Side-chain swaps in a nanobody against V-type ATP synthase subunit F

The starting design is a nanobody modelled against V-type ATP synthase subunit F from Bacillota, lying across the target's strands and the adjoining helices and loops. All structures and binding effects described here are computed, and none has been measured.

Target sequence: MYKIAVIGDKDSILGFKALGVTTFPVTSAEAAAQTLRKLARERYGIVFITEQVAEPIAELIDELSTRLLPSVVLIPNNAGTLGLGMERIKRNVEKAVGADILFGKEGR

Starting design: QVQLQESGGGLVQAGGSLRLSCAVSGISVSSANLYWYRQAPGKQRELVAIIIRVGITLYADSAKGRFTISRDNTKNTVYLQMDNLKPEDTAVYYCNAIRRMKSYWGQGTQVTVSS

In silico complex, binder last:
Amino acid sequence: MYKIAVIGDKDSILGFKALGVTTFPVTSAEAAAQTLRKLARERYGIVFITEQVAEPIAELIDELSTRLLPSVVLIPNNAGTLGLGMERIKRNVEKAVGADILFGKEGR
Amino acid sequence: QVQLQESGGGLVQAGGSLRLSCAVSGISVSSANLYWYRQAPGKQRELVAIIIRVGITLYADSAKGRFTISRDNTKNTVYLQMDNLKPEDTAVYYCNAIRRMKSYWGQGTQVTVSS
Repeated sequence: MYKIAVIGDKDSILGFKALGVTTFPVTSAEAAAQTLRKLARERYGIVFITEQVAEPIAELIDELSTRLLPSVVLIPNNAGTLGLGMERIKRNVEKAVGADILFGKEGR
Repeated sequence: QVQLQESGGGLVQAGGSLRLSCAVSGISVSSANLYWYRQAPGKQRELVAIIIRVGITLYADSAKGRFTISRDNTKNTVYLQMDNLKPEDTAVYYCNAIRRMKSYWGQGTQVTVSS
């Protein structure tokens, strides 16, 4: 079973808490890198990271991109509320990586 | 050299459907995260949908329930199926790929939804 996390400034990641995704607010490149390395060791399947926070640690993200997991996904800062495709997540993640999201297409 | 080419835009009446395609060369769609963005006149470009390299999809609130992002790894193409279109969906739609922290953009395709 694989977990989903988001790293970013607290304002950009606030909506992810409502979806049950584990949030990691960070205020520095050092904290972002430390968090990302920790999540890579902890068998996270997907790690979303905001672009502003990702920029100064691009080298670390590039290094991790050679692995199957975690899938590190850049998202825009202040992208608004993003909903996961719950029907597709359940099917795809169970096939590829597994998911800890319990809700179907009705919500979170 | 990585290239992205959008197609499938056009004029459609409200309530109608369009399917956008993004043909990708130079990288595999299975190794990248793929995005659809749109930009209406006078507005900032906004994210519409993501398909990540493990096949999981994410949608903006404005697109949920109406749009579907998908990909075909054998054709190296990403799609955006747009249903129940509204005039506020009028915009230039761009596909975007990110691989190894490099970002690649297509030229865009115009979608116009008349009332």

Numbering is sequential along each chain and follows no antibody scheme. In CDR1, binder N33 and Y35 hydrogen-bond to the target backbone at V72 and L74. In CDR2, binder I52, I56 and L58 cover a hydrophobic surface that includes target I46, F48 and V73, while binder R53 reaches a neighbouring loop. CDR3 sets binder R100 and M101 against the helix bearing target D62. Each step is compared with the reference, the best design up to that point.

1. Y35R+L58F has a predicted effect that is unfavorable for binding. Binder Y35 lies against target L74 and bonds to its backbone, whereas arginine forms a salt bridge with target E51. Binder F58 finds no stable partner where leucine met target F48, L82 and L84. The nanobody shifts and loses the backbone bond between its Y59 and target G83. The new charge pair apparently cannot repay these losses, though neither swap can be blamed separately.

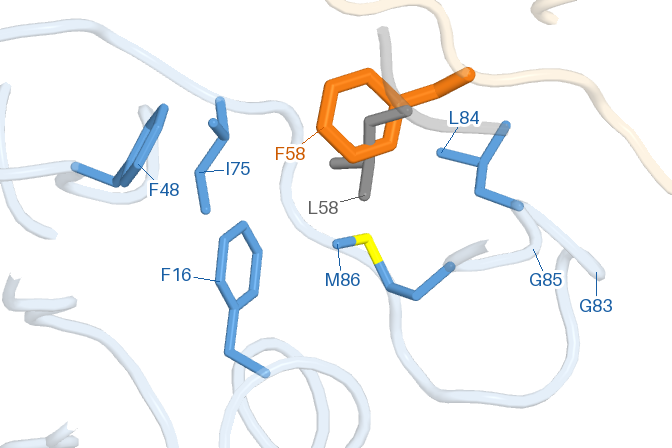
L58F is shown near target F48, I75 and L84, with the old side chain gray, the new one orange and target residues blue. Dashes in these pictures mark polar contacts in a single prediction; the discussion ignores those that don't recur across predictions.

2. For Y35H+I52K, the computed binding outlook is strongly negative. The variant cannot be placed reliably on the target, so only the old contacts offer an explanation. Histidine may be too short to reproduce the tyrosine's bond to target L74, and lysine brings a charge to where isoleucine rests on the nonpolar target I46 and V73.

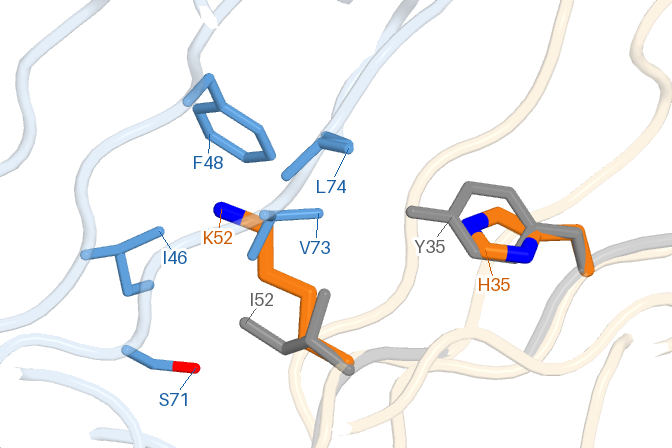
Y35H+I52K is laid onto the earlier pose, beside target I46, V73 and L74.

3. L58N yields a binder expected to grip the target far less firmly than the reference does. No dependable binding position emerges. Leucine sits among target F48, L82 and L84, where a polar amide would probably shed water without finding hydrogen-bond partners. This single swap marks binder position 58 as sensitive.

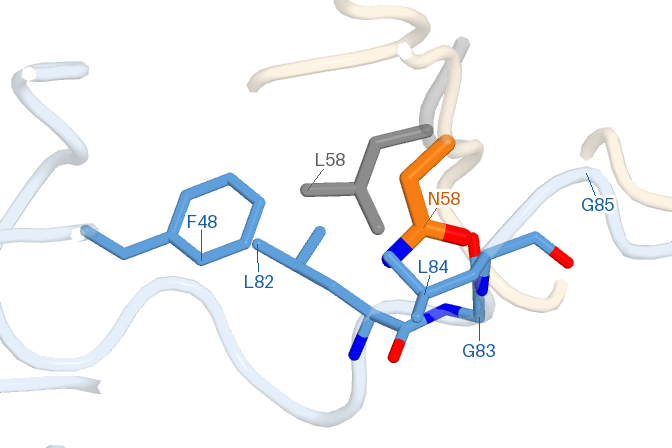
L58N is superimposed on the earlier pose, with target F48, L82 and L84.

4. Predicted binding after R53F+R100Y is far worse than that of the reference. Binder R53 donates hydrogen bonds to the backbone of target R67 and L68, and binder R100 forms a salt bridge with target D62. A phenyl ring cannot donate such bonds and tyrosine has no positive charge, so either loss could explain why the variant's placement becomes uncertain.

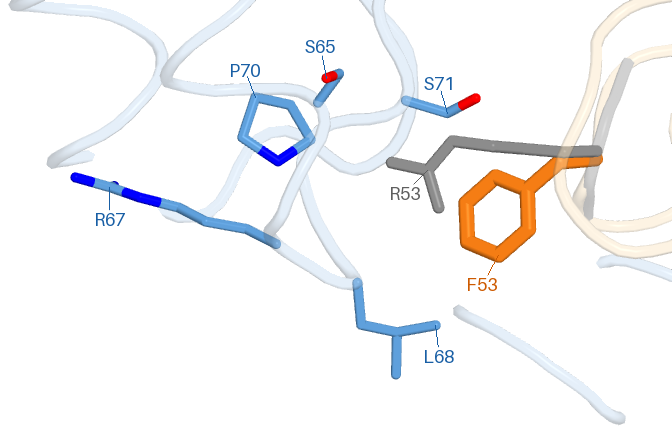
R53F is laid onto the earlier pose, near target R67, L68 and S71.

5. The modelled effect of L58R on binding is severely detrimental. The leucine's contacts with target F48, L82 and L84 give way to an ill-defined complex. Since long, charged arginine fares as poorly as short, neutral asparagine, the likely common problem is polarity in a hydrophobic patch.

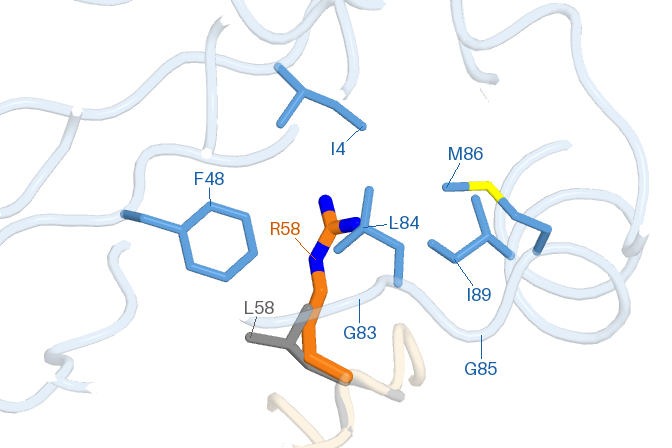
L58R is overlaid on the earlier pose, among target F48, L84, M86 and I89.

6. Adding R53D+I56P to the binder should make binding much weaker. Aspartate cannot donate the arginine's hydrogen bonds to the backbone of target R67 and L68. Proline may distort CDR2 as well as remove the isoleucine that meets target I46 and V93. Without a trustworthy pose, both explanations remain inferences. The starting design is still the reference.

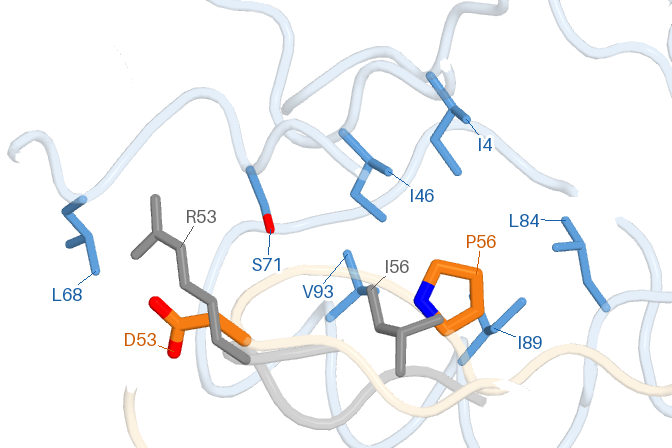
R53D+I56P is laid onto the earlier pose, with target I46, L68 and V93.

7. V54I+I56F has a predicted effect that is favorable for binding. Binder V54 only grazes target S71 and A96, whereas the larger isoleucine settles against target Y2, I46 and S71. Binder F56 keeps the contact with target I46 and exchanges target V93 for I89. Added nonpolar bulk plausibly fills this surface more completely, with the credit belonging to the pair. Both swaps enter the reference.

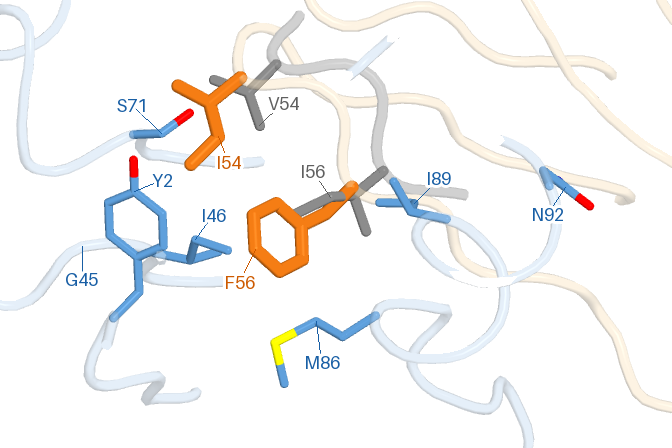
V54I+I56F is shown with target Y2, I46, S71 and I89.

8. For L58F, the computed binding outlook is positive. Leucine in this reference touches target F48 and L82, while phenylalanine touches target F48 and L84. The pose adjusts, bringing binder Y37 onto target P76 and binder I50 onto target L82, although binder N33 loses target V73 and binder I54 loses target I46. An aromatic ring seems to suit this patch, which suggests that the loss in step 1 arises from Y35R or from the different background. L58F is carried forward.

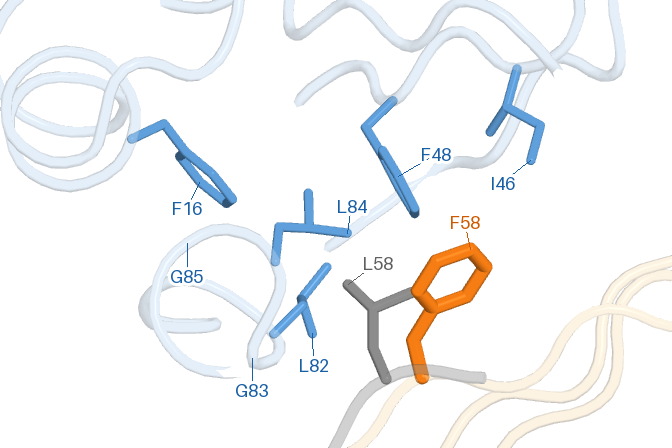
L58F is shown among target F16, F48, L82 and L84.

9. K102R yields a binder expected to grip the target about as firmly as the reference does. Neither lysine nor arginine at this CDR3 position makes a lasting contact with the target, and the charge is conserved, so the interface presumably changes little. The swap is not kept.

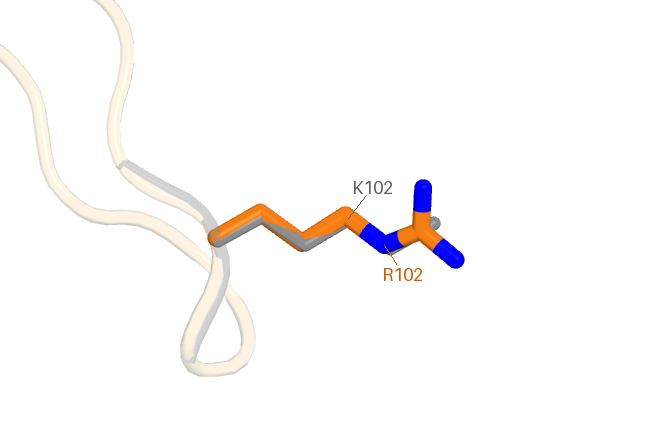
K102R is shown with no target residue close enough to be drawn.

10. Predicted binding after N33Y+F58L is far worse than that of the reference. The variant has no well-defined position on the target. F58L undoes the gain of step 8, removing the ring from target F48 and L84, and N33Y replaces a compact amide bonded to the backbone of target V72. Earlier designs dock with leucine, so crowding by the tyrosine is a reasonable suspicion, although N33Y is not tested alone.

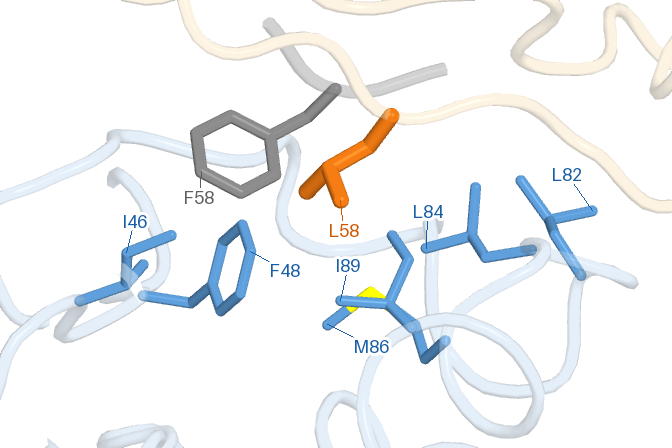
F58L is shown beside target F48, L82 and L84.

11. The modelled effect of I54R+M101R on binding is strongly detrimental. Binder R54 gives up the isoleucine's fit against target Y2 and S71 and merely brushes target L68 and S71. Binder R101 gains a salt bridge to target D62 but loses the methionine's contacts with target I61 and L74. The pose moves, gaining some contacts while breaking others, including the bond from binder R53 to target L68. Charge appears to be a poor replacement for nonpolar packing here.

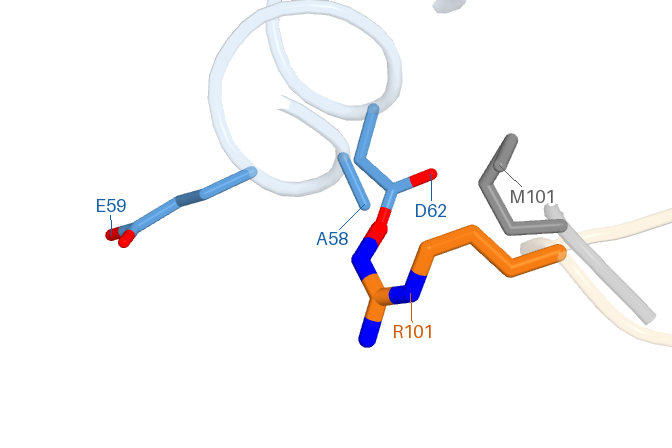
M101R is shown near target A58, E59 and D62, with the old binder laid onto the new pose.

12. Adding Y35S to the binder should make binding much weaker. Serine retains a hydroxyl but probably holds it too far from the backbone of target L74, and it has no ring to lay against that residue. The complex can no longer be modelled with confidence.

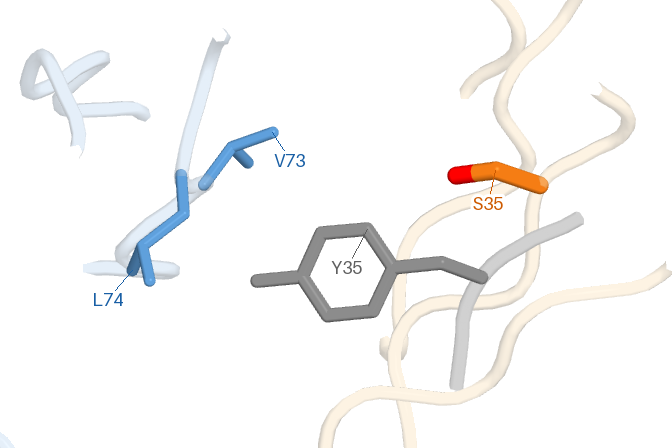
Y35S is shown with target V73 and L74.

13. Y35Q has a predicted effect that is highly unfavorable for binding. Glutamine is longer than serine and can form hydrogen bonds, yet it keeps no consistent contact with the target, and binder R53 also loses its bond to target L68. Together, the two single swaps suggest that target L74 is best met by a rigid ring that both covers it and positions a polar group.

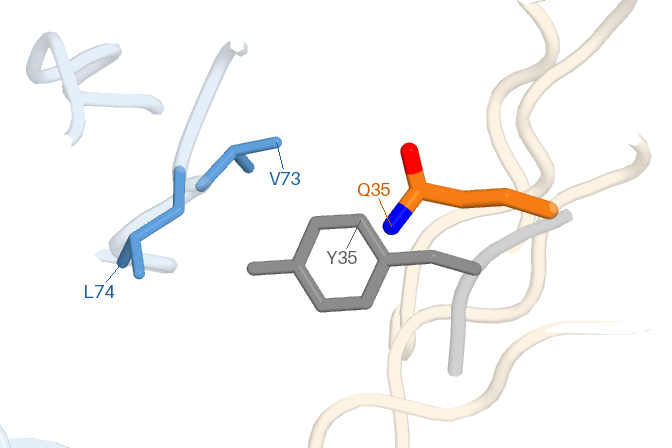
Y35Q is shown beside target V73 and L74.

14. For F56M, the computed binding outlook is neutral. Binder F56 lies against target Y2 and I46 in the current reference. Methionine keeps target I46 and reaches V93 and A96, while binder I54 slips off target S71. One set of hydrophobic contacts seems to substitute for another, so a ring appears optional here. The reference retains F56.

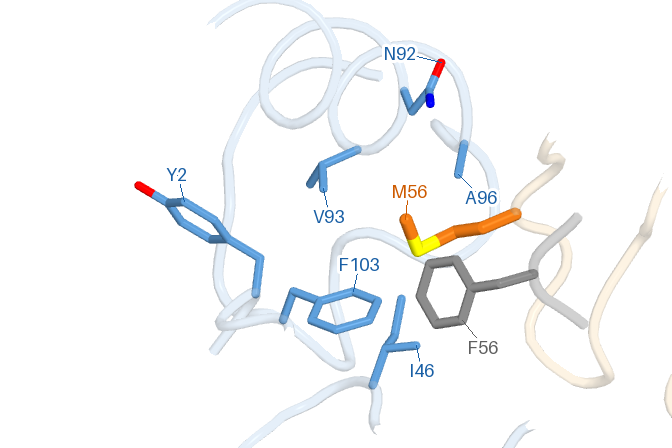
F56M is shown among target Y2, I46, V93 and A96.

15. N33S+I52S yields a binder expected to grip the target far less firmly than the reference does. Binder S33 loses the hydrogen bond to the backbone of target V72, and binder S52 only skims target I46 and V73, which isoleucine covers. The nanobody shifts, and new contacts from its R53 and I54 do not make up the difference. Both serines are probably too small to engage the strands, though their separate costs are unknown.

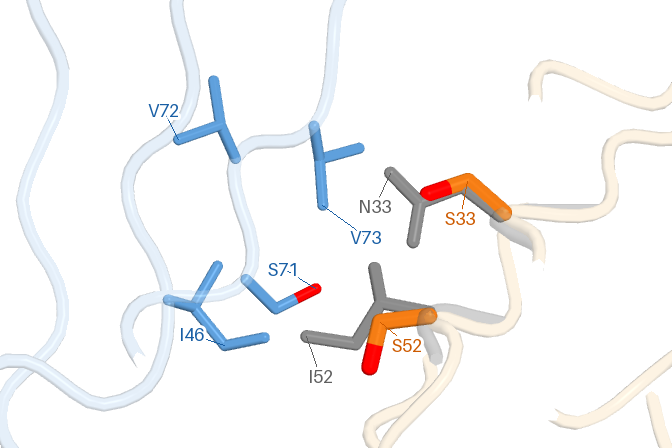
N33S+I52S is shown with target I46, S71, V72 and V73, the old binder laid onto the new pose.

16. Predicted binding after F58Y is on par with that of the reference. Tyrosine meets target F48 and L84 just as phenylalanine does, and its hydroxyl gains no evident partner. A polar tip thus seems acceptable as long as the ring remains. F58 stays in the reference.

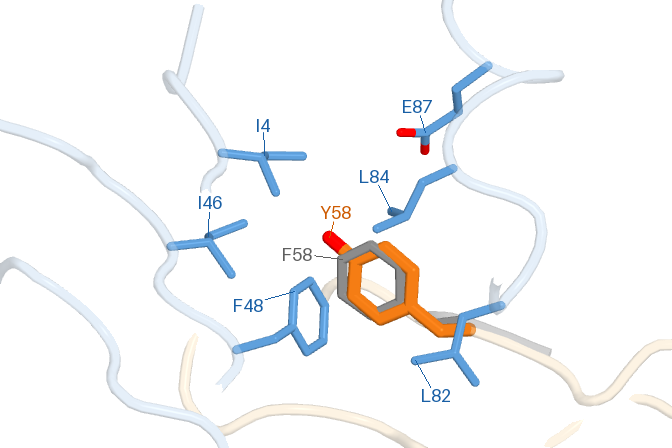
F58Y is shown near target F48, L82 and L84.

17. The modelled effect of I54A+I98W on binding is detrimental. Binder A54 loses target Y2 and scarcely reaches target S71. Binder W98 keeps target L74 and adds E51, but binder R100 loses its salt bridge with target D62. The cost may lie in the space left by alanine, in a disturbance of CDR3 by the large indole, or in both.

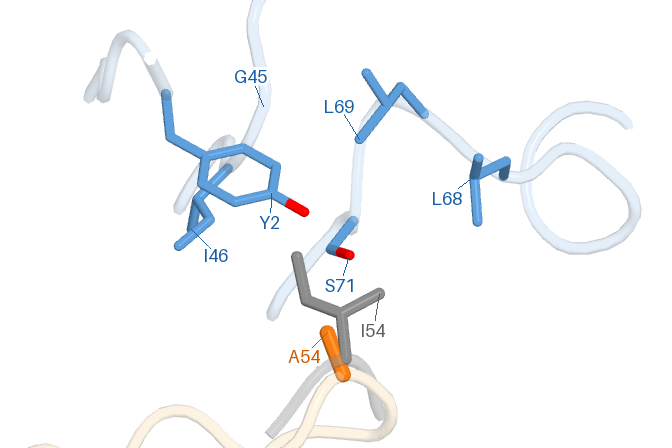
I54A is shown with target Y2, I46 and S71.

18. Adding Y59N to the binder should leave binding essentially unchanged. Binder Y59 makes only glancing contact with target L82 and G83, while N59 forms a backbone-to-backbone hydrogen bond with target G83. The side chain seems to matter little, and the contacts do not explain why the added bond brings no gain. The swap is not adopted.

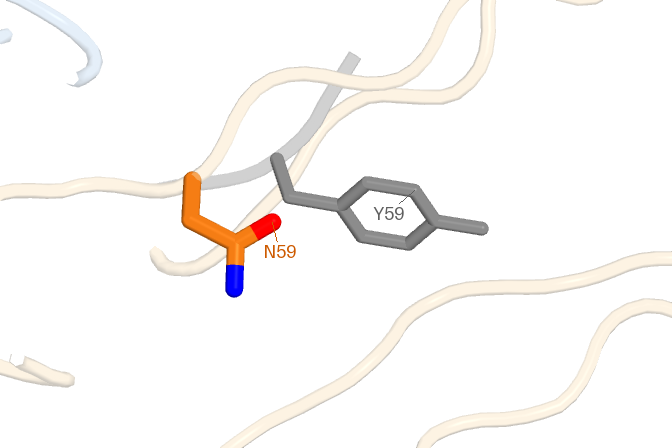
Y59N is shown without target residues, none being near enough to draw.

19. R53Y+R100L has a predicted effect that is highly unfavorable for binding. Binder Y53 still bonds to the backbone of target L68 and leans on target S71, but the bond to target R67 is gone. Binder L100 cannot form a salt bridge and hardly meets target D62. The pose shifts, adding backbone bonds elsewhere but separating binder I50, I54 and F58 from target L82, S71 and L84, respectively. As in step 4, the arginines change together, so their contributions cannot be separated.

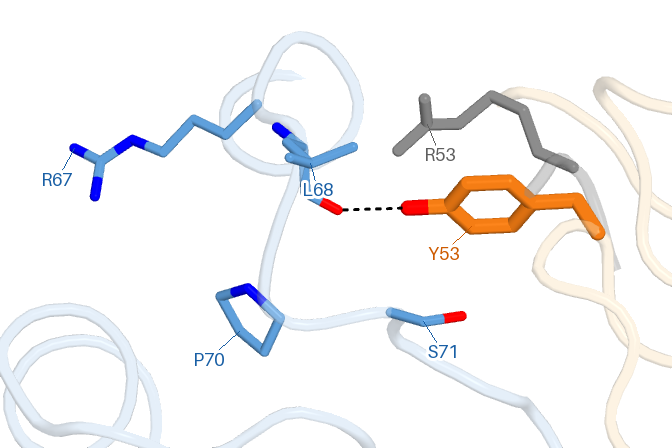
R53Y is shown beside target R67, L68, P70 and S71.

The best design overall is the reference established in step 8, which carries V54I+I56F+L58F. It is predicted to bind far better than the starting design, and its interface is modelled with confidence.

Final design: QVQLQESGGGLVQAGGSLRLSCAVSGISVSSANLYWYRQAPGKQRELVAIIIRIGFTFYADSAKGRFTISRDNTKNTVYLQMDNLKPEDTAVYYCNAIRRMKSYWGQGTQVTVSS

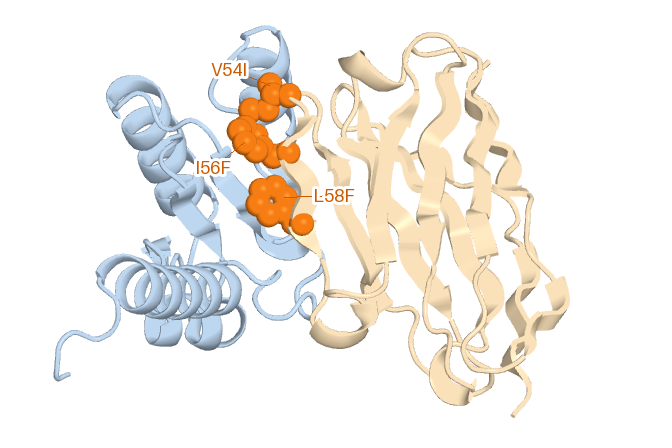
The whole final complex is shown with the target pale blue, the binder pale orange and the side chains changed by V54I+I56F+L58F as orange spheres.

The predictions favor a binder that covers the target's hydrophobic surface with substantial nonpolar side chains from CDR2. Binder I50 and I52 lie over target V73, and binder I54 and F56, which help as a pair, extend the cover across target Y2, I46 and S71. Methionine serves about equally at binder position 56. Position 58 does best with phenylalanine or tyrosine against target F48 and L84, and very poorly with asparagine or arginine. The framework adds support, with binder Y37 and L47 on target P76 and binder Q44 bonded to target N78.

Around this surface, the predictions favor keeping the polar anchors. The clearest case is binder Y35 on target L74, where serine and glutamine each cost heavily. Paired swaps give less direct support for binder N33 on the backbone of target V72, binder R53 on that of target R67 and L68, and binder R100 against target D62, with binder I98 and M101 supplying nonpolar contact nearby. Binder positions 59 and 102 tolerate the swaps tried. The modelled outcomes argue against putting charge into hydrophobic contacts, shortening side chains that reach the strands, or trading a close fit for a new salt bridge.